Designing a nanobody against acyl carrier protein

The target is acyl carrier protein from Caulobacterales.

Target sequence: MAQMIPSDDELFDVISKEALIDRATLTREANLEDLGIASLDVISVLFEVEERYGIVVEAEELSDCKTLGELMDKLKDRAQAAASV

Starting nanobody, numbered sequentially along the chain: EVQLQASGGGLVQAGGSLRLSCAASGRAFRRLTDAWFRQAPGKEREFVTAIDLIFLDTSYTDSVKGRFTISRDNAKNTVYLEMNSLKPEDTAVYYCATRDYSTYGDGKYPEDYAYWGQGTQVTVSS

Computed backbone of the complex, before any changes:
Amino acid sequence: MAQMIPSDDELFDVISKEALIDRATLTREANLEDLGIASLDVISVLFEVEERYGIVVEAEELSDCKTLGELMDKLKDRAQAAASV
Amino acid sequence: EVQLQASGGGLVQAGGSLRLSCAASGRAFRRLTDAWFRQAPGKEREFVTAIDLIFLDTSYTDSVKGRFTISRDNAKNTVYLEMNSLKPEDTAVYYCATRDYSTYGDGKYPEDYAYWGQGTQVTVSS
């Protein structure tokens, strides 16, 4: 099965569903702290993106992210790296 | 499976400072929290401090607030405990621990942690 690289819209949908956050508030510029995402919600997102896209990112790799876009870019970069094997 | 290696303990006079380190290696799926516990002779292992791996939020037991600081270096996969203004009652074996997504509890009890380092002795003389 070919490795998929998720779009911003696909990632927004996963985040909205797993963290129970209004889709309309999700932008790349949103501050993660202001969104109120719990650590367990982030872990749920990591499980879902692994299931859907084969992306494996550990929680400690995300600790430097301040914005949602930074988090999404780390997921996309990991998908791109896996695809280029 | 994650392996934890704690170091930095020693003998220090009251009012002194020590820095403990705990390096993690290996794999633990979806880690959530790193913590320090301590055990004085004849006492139960007690919670000292914890740091969340994603947002780096910290918590401290009341007796160490303002004196101890937990921090984390992600590049080294290492958690630190900076101990200042040490008191004789801080004398204990200090243990680092980590938990993953699958462990239960609020992270304030030893039972909430699946992986433990070997202890490092901190002795504070009066």

All structures and outcomes here are computed predictions, and none has been confirmed by experiment.

Problem 1. In the binder, Leu32 in CDR1 packs against the target's Ser39, Leu40 and Ile43, and Phe55 in CDR2 covers the target's Ile37, Ala38, Ser39 and Val42. Do L32Q and F55W improve complementarity at the modelled interface?

Solution. No, predicted binding is far worse than for the starting design, which remains the running best. The variant has no reliable placement on the target. Glutamine may be too polar for its patch, or tryptophan too large, but this step cannot separate the two.

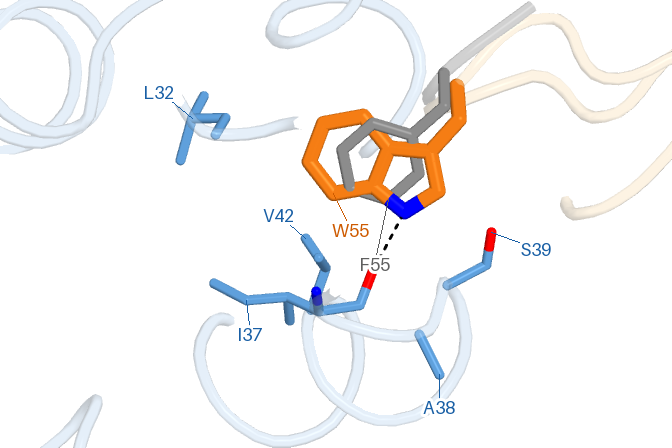
F55W beside target Ile37, Ala38, Ser39 and Val42, with the old side chain gray, the new one orange and target residues blue. The close-ups each come from a single predicted structure, whose polar contacts are dashed; the text counts only contacts that most of the models share.

Problem 2. The binder's Arg31 in CDR1 only grazes target Ile43 and Glu58 through Glu60, while its Phe55 lies on the patch around target Ile37. Do R31P and F55R weaken the predicted interaction?

Solution. Yes, they are predicted to weaken it greatly, and no convincing complex emerges. Proline could distort the loop, and arginine brings charge to a largely nonpolar patch. Either could be responsible.

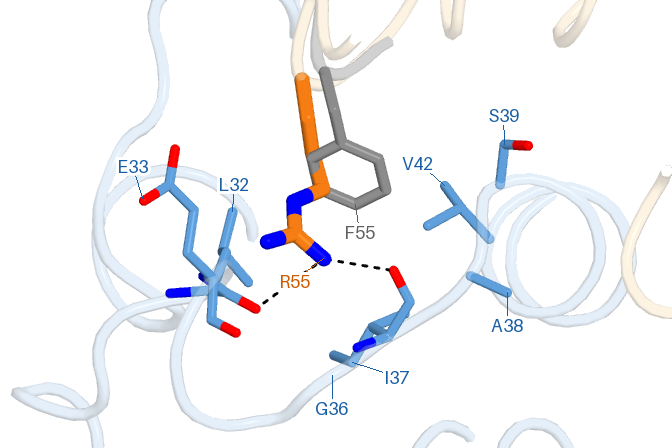
F55R among target Leu32, Glu33, Ile37, Ser39 and Val42.

Problem 3. In the binder's CDR2, Leu53 rests on target Glu60 and Leu56 on target Ser63. Is predicted binding enhanced by the variant with L53F and L56F?

Solution. No, predicted binding is diminished, and the bound arrangement is uncertain. One or both rigid rings may be too bulky for the space a leucine fills.

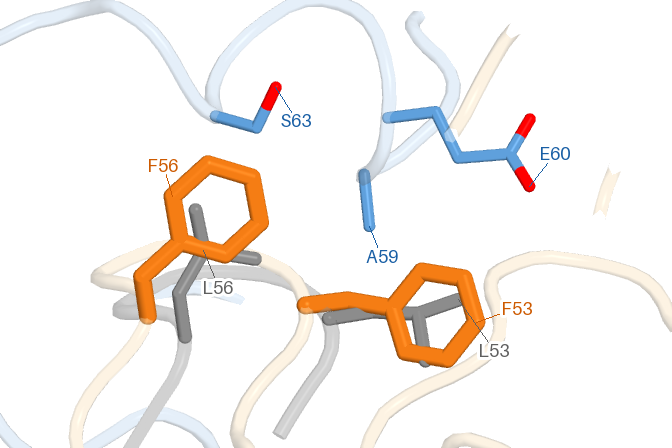
L53F and L56F beside target Ala59, Glu60 and Ser63.

Problem 4. The binder's Phe55 contacts target Ile37 through Ser39, along with Val42. If we swap in F55Y, is the binder expected to hold onto the target any differently?

Solution. Not really; the predicted hold is about the same, and the starting design stays the running best. Tyr55 lies against the target's Leu32 and Glu33 and hydrogen bonds to the backbone of its Ile37. The new contacts seem to make up for the old packing without surpassing it.

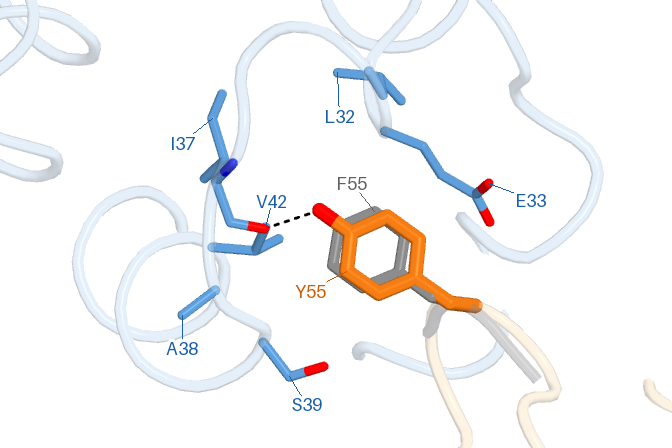
F55Y with target Leu32, Glu33, Ile37, Ala38, Ser39 and Val42.

Problem 5. The binder's Arg31 makes only glancing contact with target Ile43, Glu58, Ala59 and Glu60. With R31Y, is predicted binding tightened or loosened?

Solution. Greatly loosened, by the look of the prediction, which settles on no dependable complex. The sparse contacts of Arg31 do not explain so large a loss. Its positive charge may suit the acidic surroundings, or a ring may not fit there.

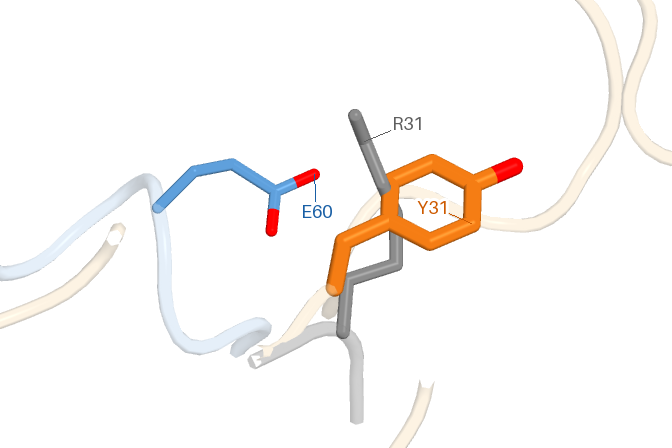
R31Y near target Glu60, with the variant laid onto the earlier design's pose.

Problem 6. In the binder's CDR1, Phe29 touches target Phe47. Its neighbor Arg30 lies along target Ile43, Leu46 and Phe47 and forms salt bridges with Glu50 and Glu58. Arg30 also hydrogen bonds to the target backbone at Leu46 and Val57 and, through its own backbone, to Glu58. Which direction does predicted affinity move with F29Y and R30I?

Solution. Sharply downward in the prediction, with no trustworthy placement. Isoleucine cannot reproduce arginine's reach or charge, which is a plausible cause, though the added hydroxyl at position 29 may contribute.

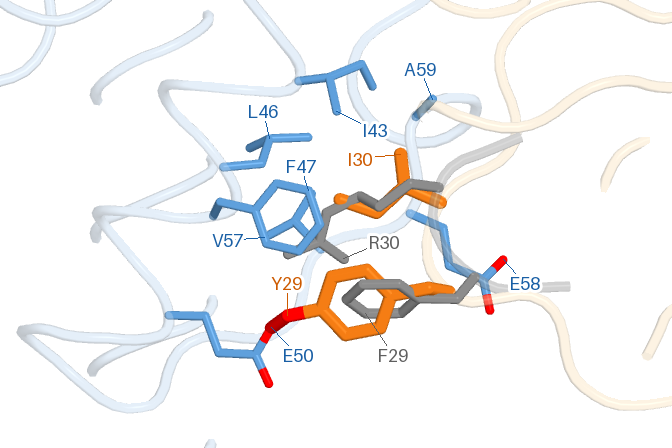
R30I and F29Y with target Ile43, Leu46, Phe47, Glu50 and Glu58.

Problem 7. The binder's Leu53 leans on target Glu60, and its Phe55 on target Ile37, Ala38, Ser39 and Val42. Do L53V and F55Y improve complementarity at the modelled interface?

Solution. Yes, predicted binding improves, and both replacements pass into the running best. Val53 touches target Ala59 as well as Glu60. Tyr55 meets target Glu33 and Ser39 and hydrogen bonds to the Ile37 backbone, although binder Phe29 loses contact with target Phe47. Since F55Y alone changes little, the smaller valine probably helps, by itself or together with the tyrosine, perhaps by letting CDR2 settle closer.

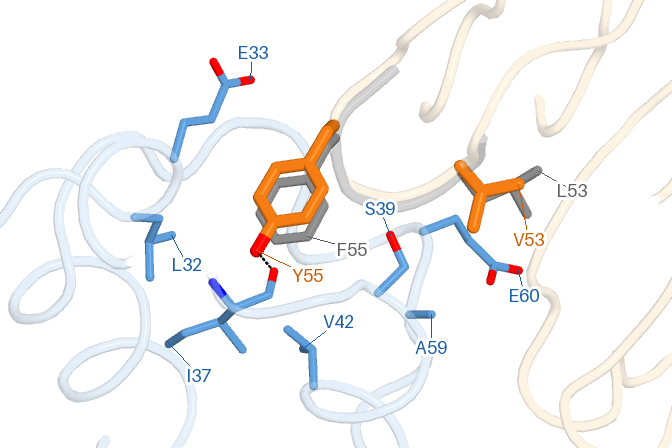
F55Y and L53V with target Glu33, Ile37, Ser39, Ala59 and Glu60.

Problem 8. The binder's Tyr101 in CDR3 sits against target Ile43 and Phe47. Does Y101D weaken the predicted interaction?

Solution. Yes, it is predicted to weaken it severely, leaving no well-defined complex. A short, charged aspartate is probably a poor substitute for a ring covering hydrophobic side chains, especially on an acidic target.

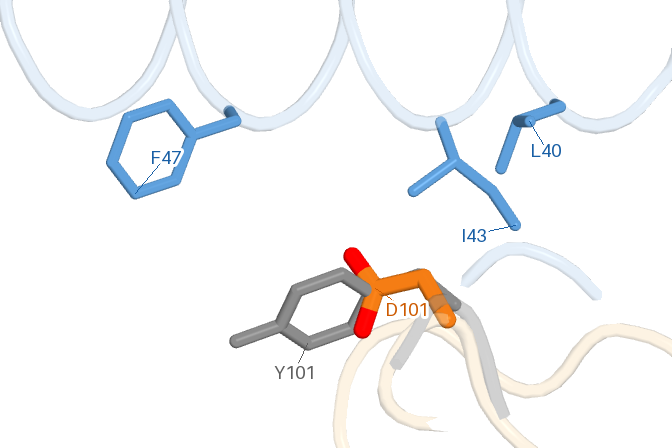
Y101D beside target Leu40, Ile43 and Phe47.

Problem 9. The binder's Arg30 crosses target Ile43, Leu46 and Phe47 and pairs with both Glu50 and Glu58. Is predicted binding enhanced by the R30K variant?

Solution. No, predicted binding is diminished. Lys30 keeps the packing and the salt bridge to target Glu50 but loses its links to Glu58. New contacts from binder Arg31 to target Glu60 and from binder Leu32 to target Leu40 do not compensate. Charge alone seems insufficient, since arginine's broad guanidinium group can engage more partners than lysine's amine.

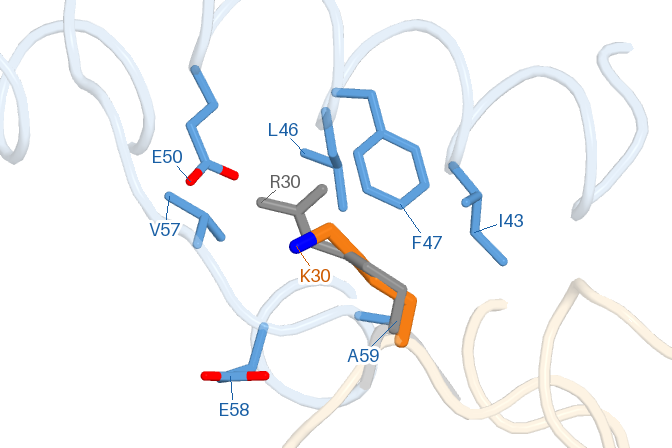
R30K among target Ile43, Leu46, Phe47, Glu50 and Glu58.

Problem 10. The binder's Asp52 in CDR2 hydrogen bonds to target Ser39. If we swap in D52L, is the binder expected to hold on any differently?

Solution. Yes, it is predicted to lose much of its hold, and its position on the target becomes uncertain. Leucine's side chain cannot accept a hydrogen bond, so it probably leaves the serine without a partner while adding bulk.

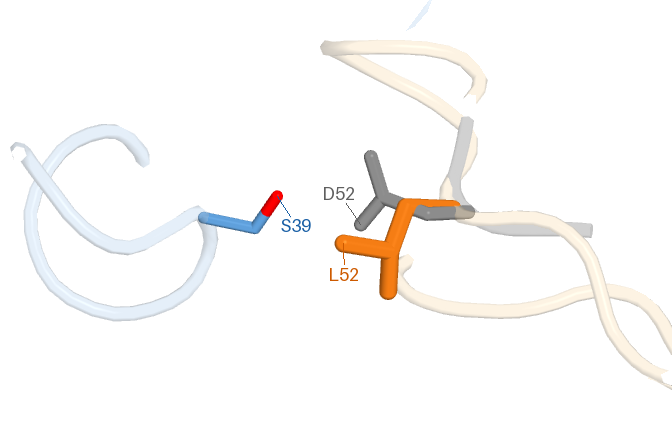
D52L beside target Ser39.

Problem 11. The binder's Ala28 in CDR1 just brushes target Glu58. With A28I, is predicted binding tightened or loosened?

Solution. Greatly tightened, by the look of the prediction, and A28I joins L53V and F55Y in the running best. Ile28 still only brushes Glu58, so its own contacts do not explain the gain. Nearby, binder Arg27 gains a salt bridge to target Glu60, binder Phe29 returns to target Phe47, and binder Leu32 regains target Leu40. The branched side chain may steady CDR1 in a shape that presents these neighbors better.

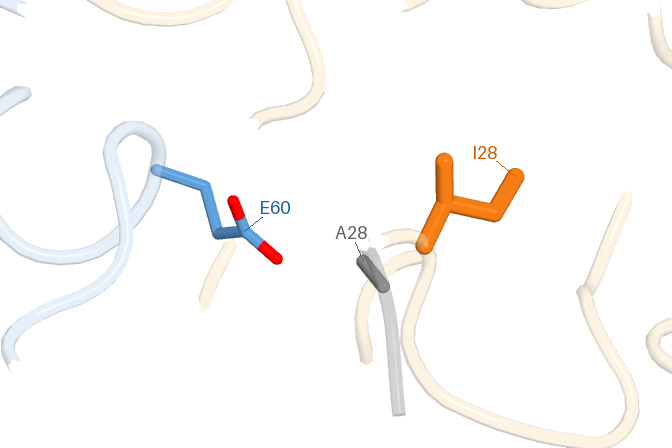
A28I with target Glu60.

Problem 12. The binder's Arg30 spans target Ile43, Leu46 and Phe47, bridges Glu50 and Glu58, and bonds to the target backbone. Which direction does predicted affinity move with R30Y?

Solution. Downward, as computed. Tyr30 preserves the packing and hydrogen bonds to target Glu50, but the salt bridges and backbone bonds disappear. Binder Arg27 also releases target Glu60, and binder Phe29 leaves target Phe47. A neutral ring appears to cover the hydrophobic part of arginine's role but little of the polar part.

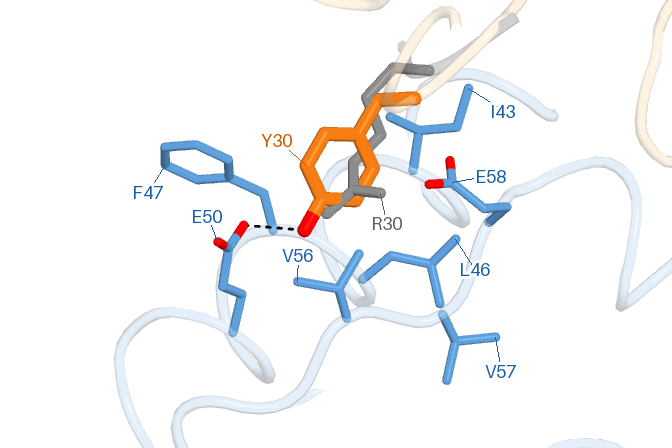
R30Y with target Ile43, Leu46, Phe47, Glu50 and Glu58.

Problem 13. The binder's Arg30 and Tyr101 both touch target Ile43 and Phe47, and the arginine also engages target Glu50 and Glu58. Do R30Y and Y101D improve complementarity at the modelled interface?

Solution. No, predicted binding worsens greatly, and no credible bound arrangement appears. Each replacement has been unfavorable alone, and together they probably strip both salt bridges and hydrophobic cover from the same region.

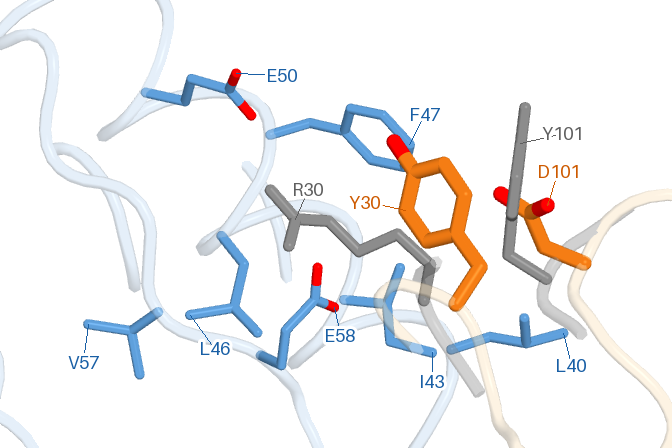
R30Y and Y101D laid onto the earlier design's pose, near target Ile43, Phe47, Glu50 and Glu58.

Problem 14. The binder's Leu56 rests against target Ser63. Does L56V weaken the predicted interaction?

Solution. No, the modelled interaction is essentially unaffected, and the running best keeps leucine. Val56 reaches the same serine, suggesting that this contact does not need the longer side chain.

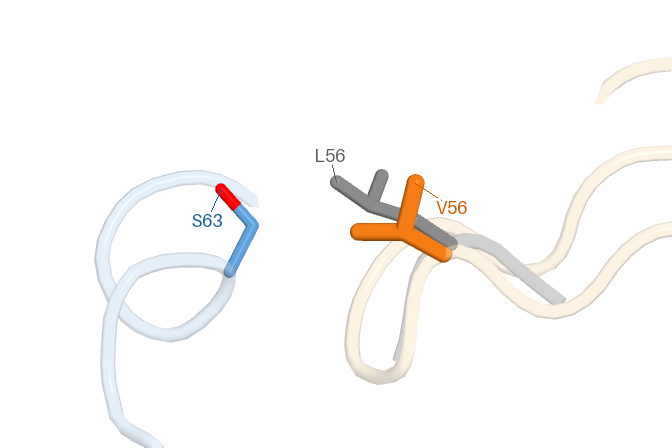
L56V beside target Ser63.

Problem 15. The binder's Arg30 links target Glu50 and Glu58 across the hydrophobic patch, whereas its Ala114 in CDR3 has no lasting target contact. Is predicted binding enhanced by the variant with R30Y and A114G?

Solution. No, predicted binding is diminished. Tyr30 keeps the packing and hydrogen bonds to target Glu50 and, through its backbone, to Glu58, while Gly114 makes no steady contact. Binder Arg27 switches from target Glu60 to Glu58, binder Ile54 gains target Ile43, and binder Phe29 loses target Phe47. The outcome resembles R30Y alone, so the missing arginine is the likely cause.

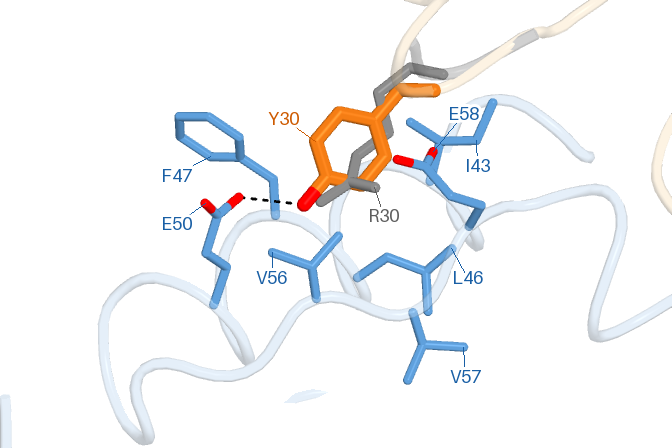
R30Y among target Ile43, Leu46, Phe47, Glu50 and Glu58.

Problem 16. With Ile28 now in the running best, the binder's Tyr101 still covers target Ile43 and Phe47. If we swap in Y101D here, is the binder expected to hold on any differently?

Solution. Yes, its predicted hold is far weaker. Asp101 touches target Ile43 but not Phe47, which also loses binder Phe29. Binder Arg30 gives up its bond to the target Leu46 backbone, and binder Arg27 moves from target Glu60 to Glu58. The tyrosine ring seems both to cover Phe47 and to help keep CDR1 seated.

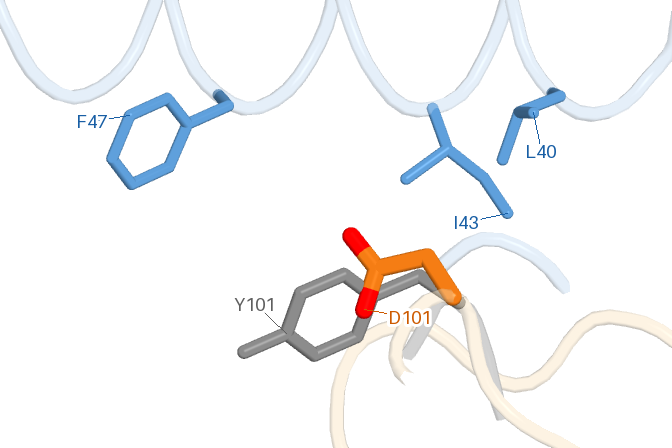
Y101D with target Leu40, Ile43 and Phe47.

Problem 17. The binder's Tyr104 in CDR3 makes no consistent target contact, while its Arg30 has packing, backbone bonds and salt bridges to target Glu50 and Glu58. With R30Y and Y104G, is predicted binding tightened or loosened?

Solution. Loosened, going by the prediction. Tyr30 again lies on target Ile43, Leu46 and Phe47 and hydrogen bonds to Glu50, and Gly104 finds no steady partner. Binder Arg27 trades target Glu60 for Glu58, and binder Phe29 slips off target Phe47. Losing arginine's polar network probably accounts for the decline, with no evident rescue from glycine.

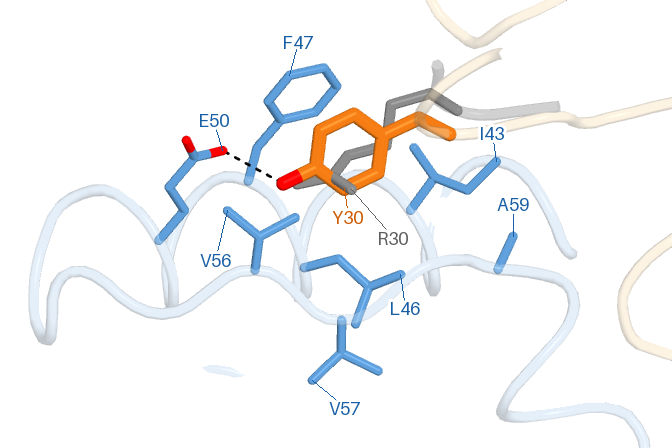
R30Y beside target Ile43, Leu46, Phe47 and Glu50.

The best design overall comes from step 11 and carries A28I, L53V and F55Y. Its predicted binding is far better than that of the starting design, though confidence in the modelled interface is moderate.

Final sequence: EVQLQASGGGLVQAGGSLRLSCAASGRIFRRLTDAWFRQAPGKEREFVTAIDVIYLDTSYTDSVKGRFTISRDNAKNTVYLEMNSLKPEDTAVYYCATRDYSTYGDGKYPEDYAYWGQGTQVTVSS

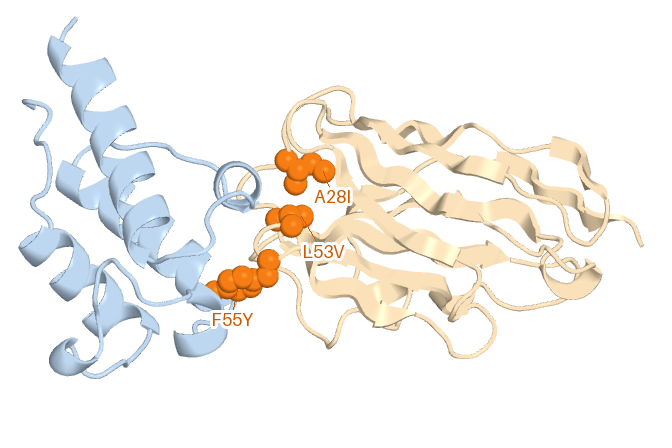
The whole final complex, with the target pale blue, the binder pale orange and the side chains that differ from the start as orange spheres.

The predictions favor a binder that covers the target's hydrophobic helical face at Leu40, Ile43, Leu46 and Phe47 while offering positive charge to its Glu50, Glu58 and Glu60. Binder Arg30 does both, and neither lysine nor tyrosine matches it. The binder's aromatic Tyr101 and Phe29 and aliphatic Leu32 complete the cover. Isoleucine is favored over alanine at binder position 28, apparently for supporting the loop that brings Arg27 to target Glu60.

In the binder's CDR2, the predictions favor a hydrogen bond acceptor at position 52 for target Ser39, and compact Val53 paired with Tyr55, which reaches the target's Ile37 backbone. Binder Ile54 adds nonpolar packing, and either leucine or valine serves at position 56. They disfavor aspartate at binder position 101, leucine at 52 and the loss of arginine at 30 or even at the lightly touching 31. On the less direct evidence of paired replacements, they also discourage glutamine at binder position 32, phenylalanines at 53 and 56, and tryptophan or arginine at 55.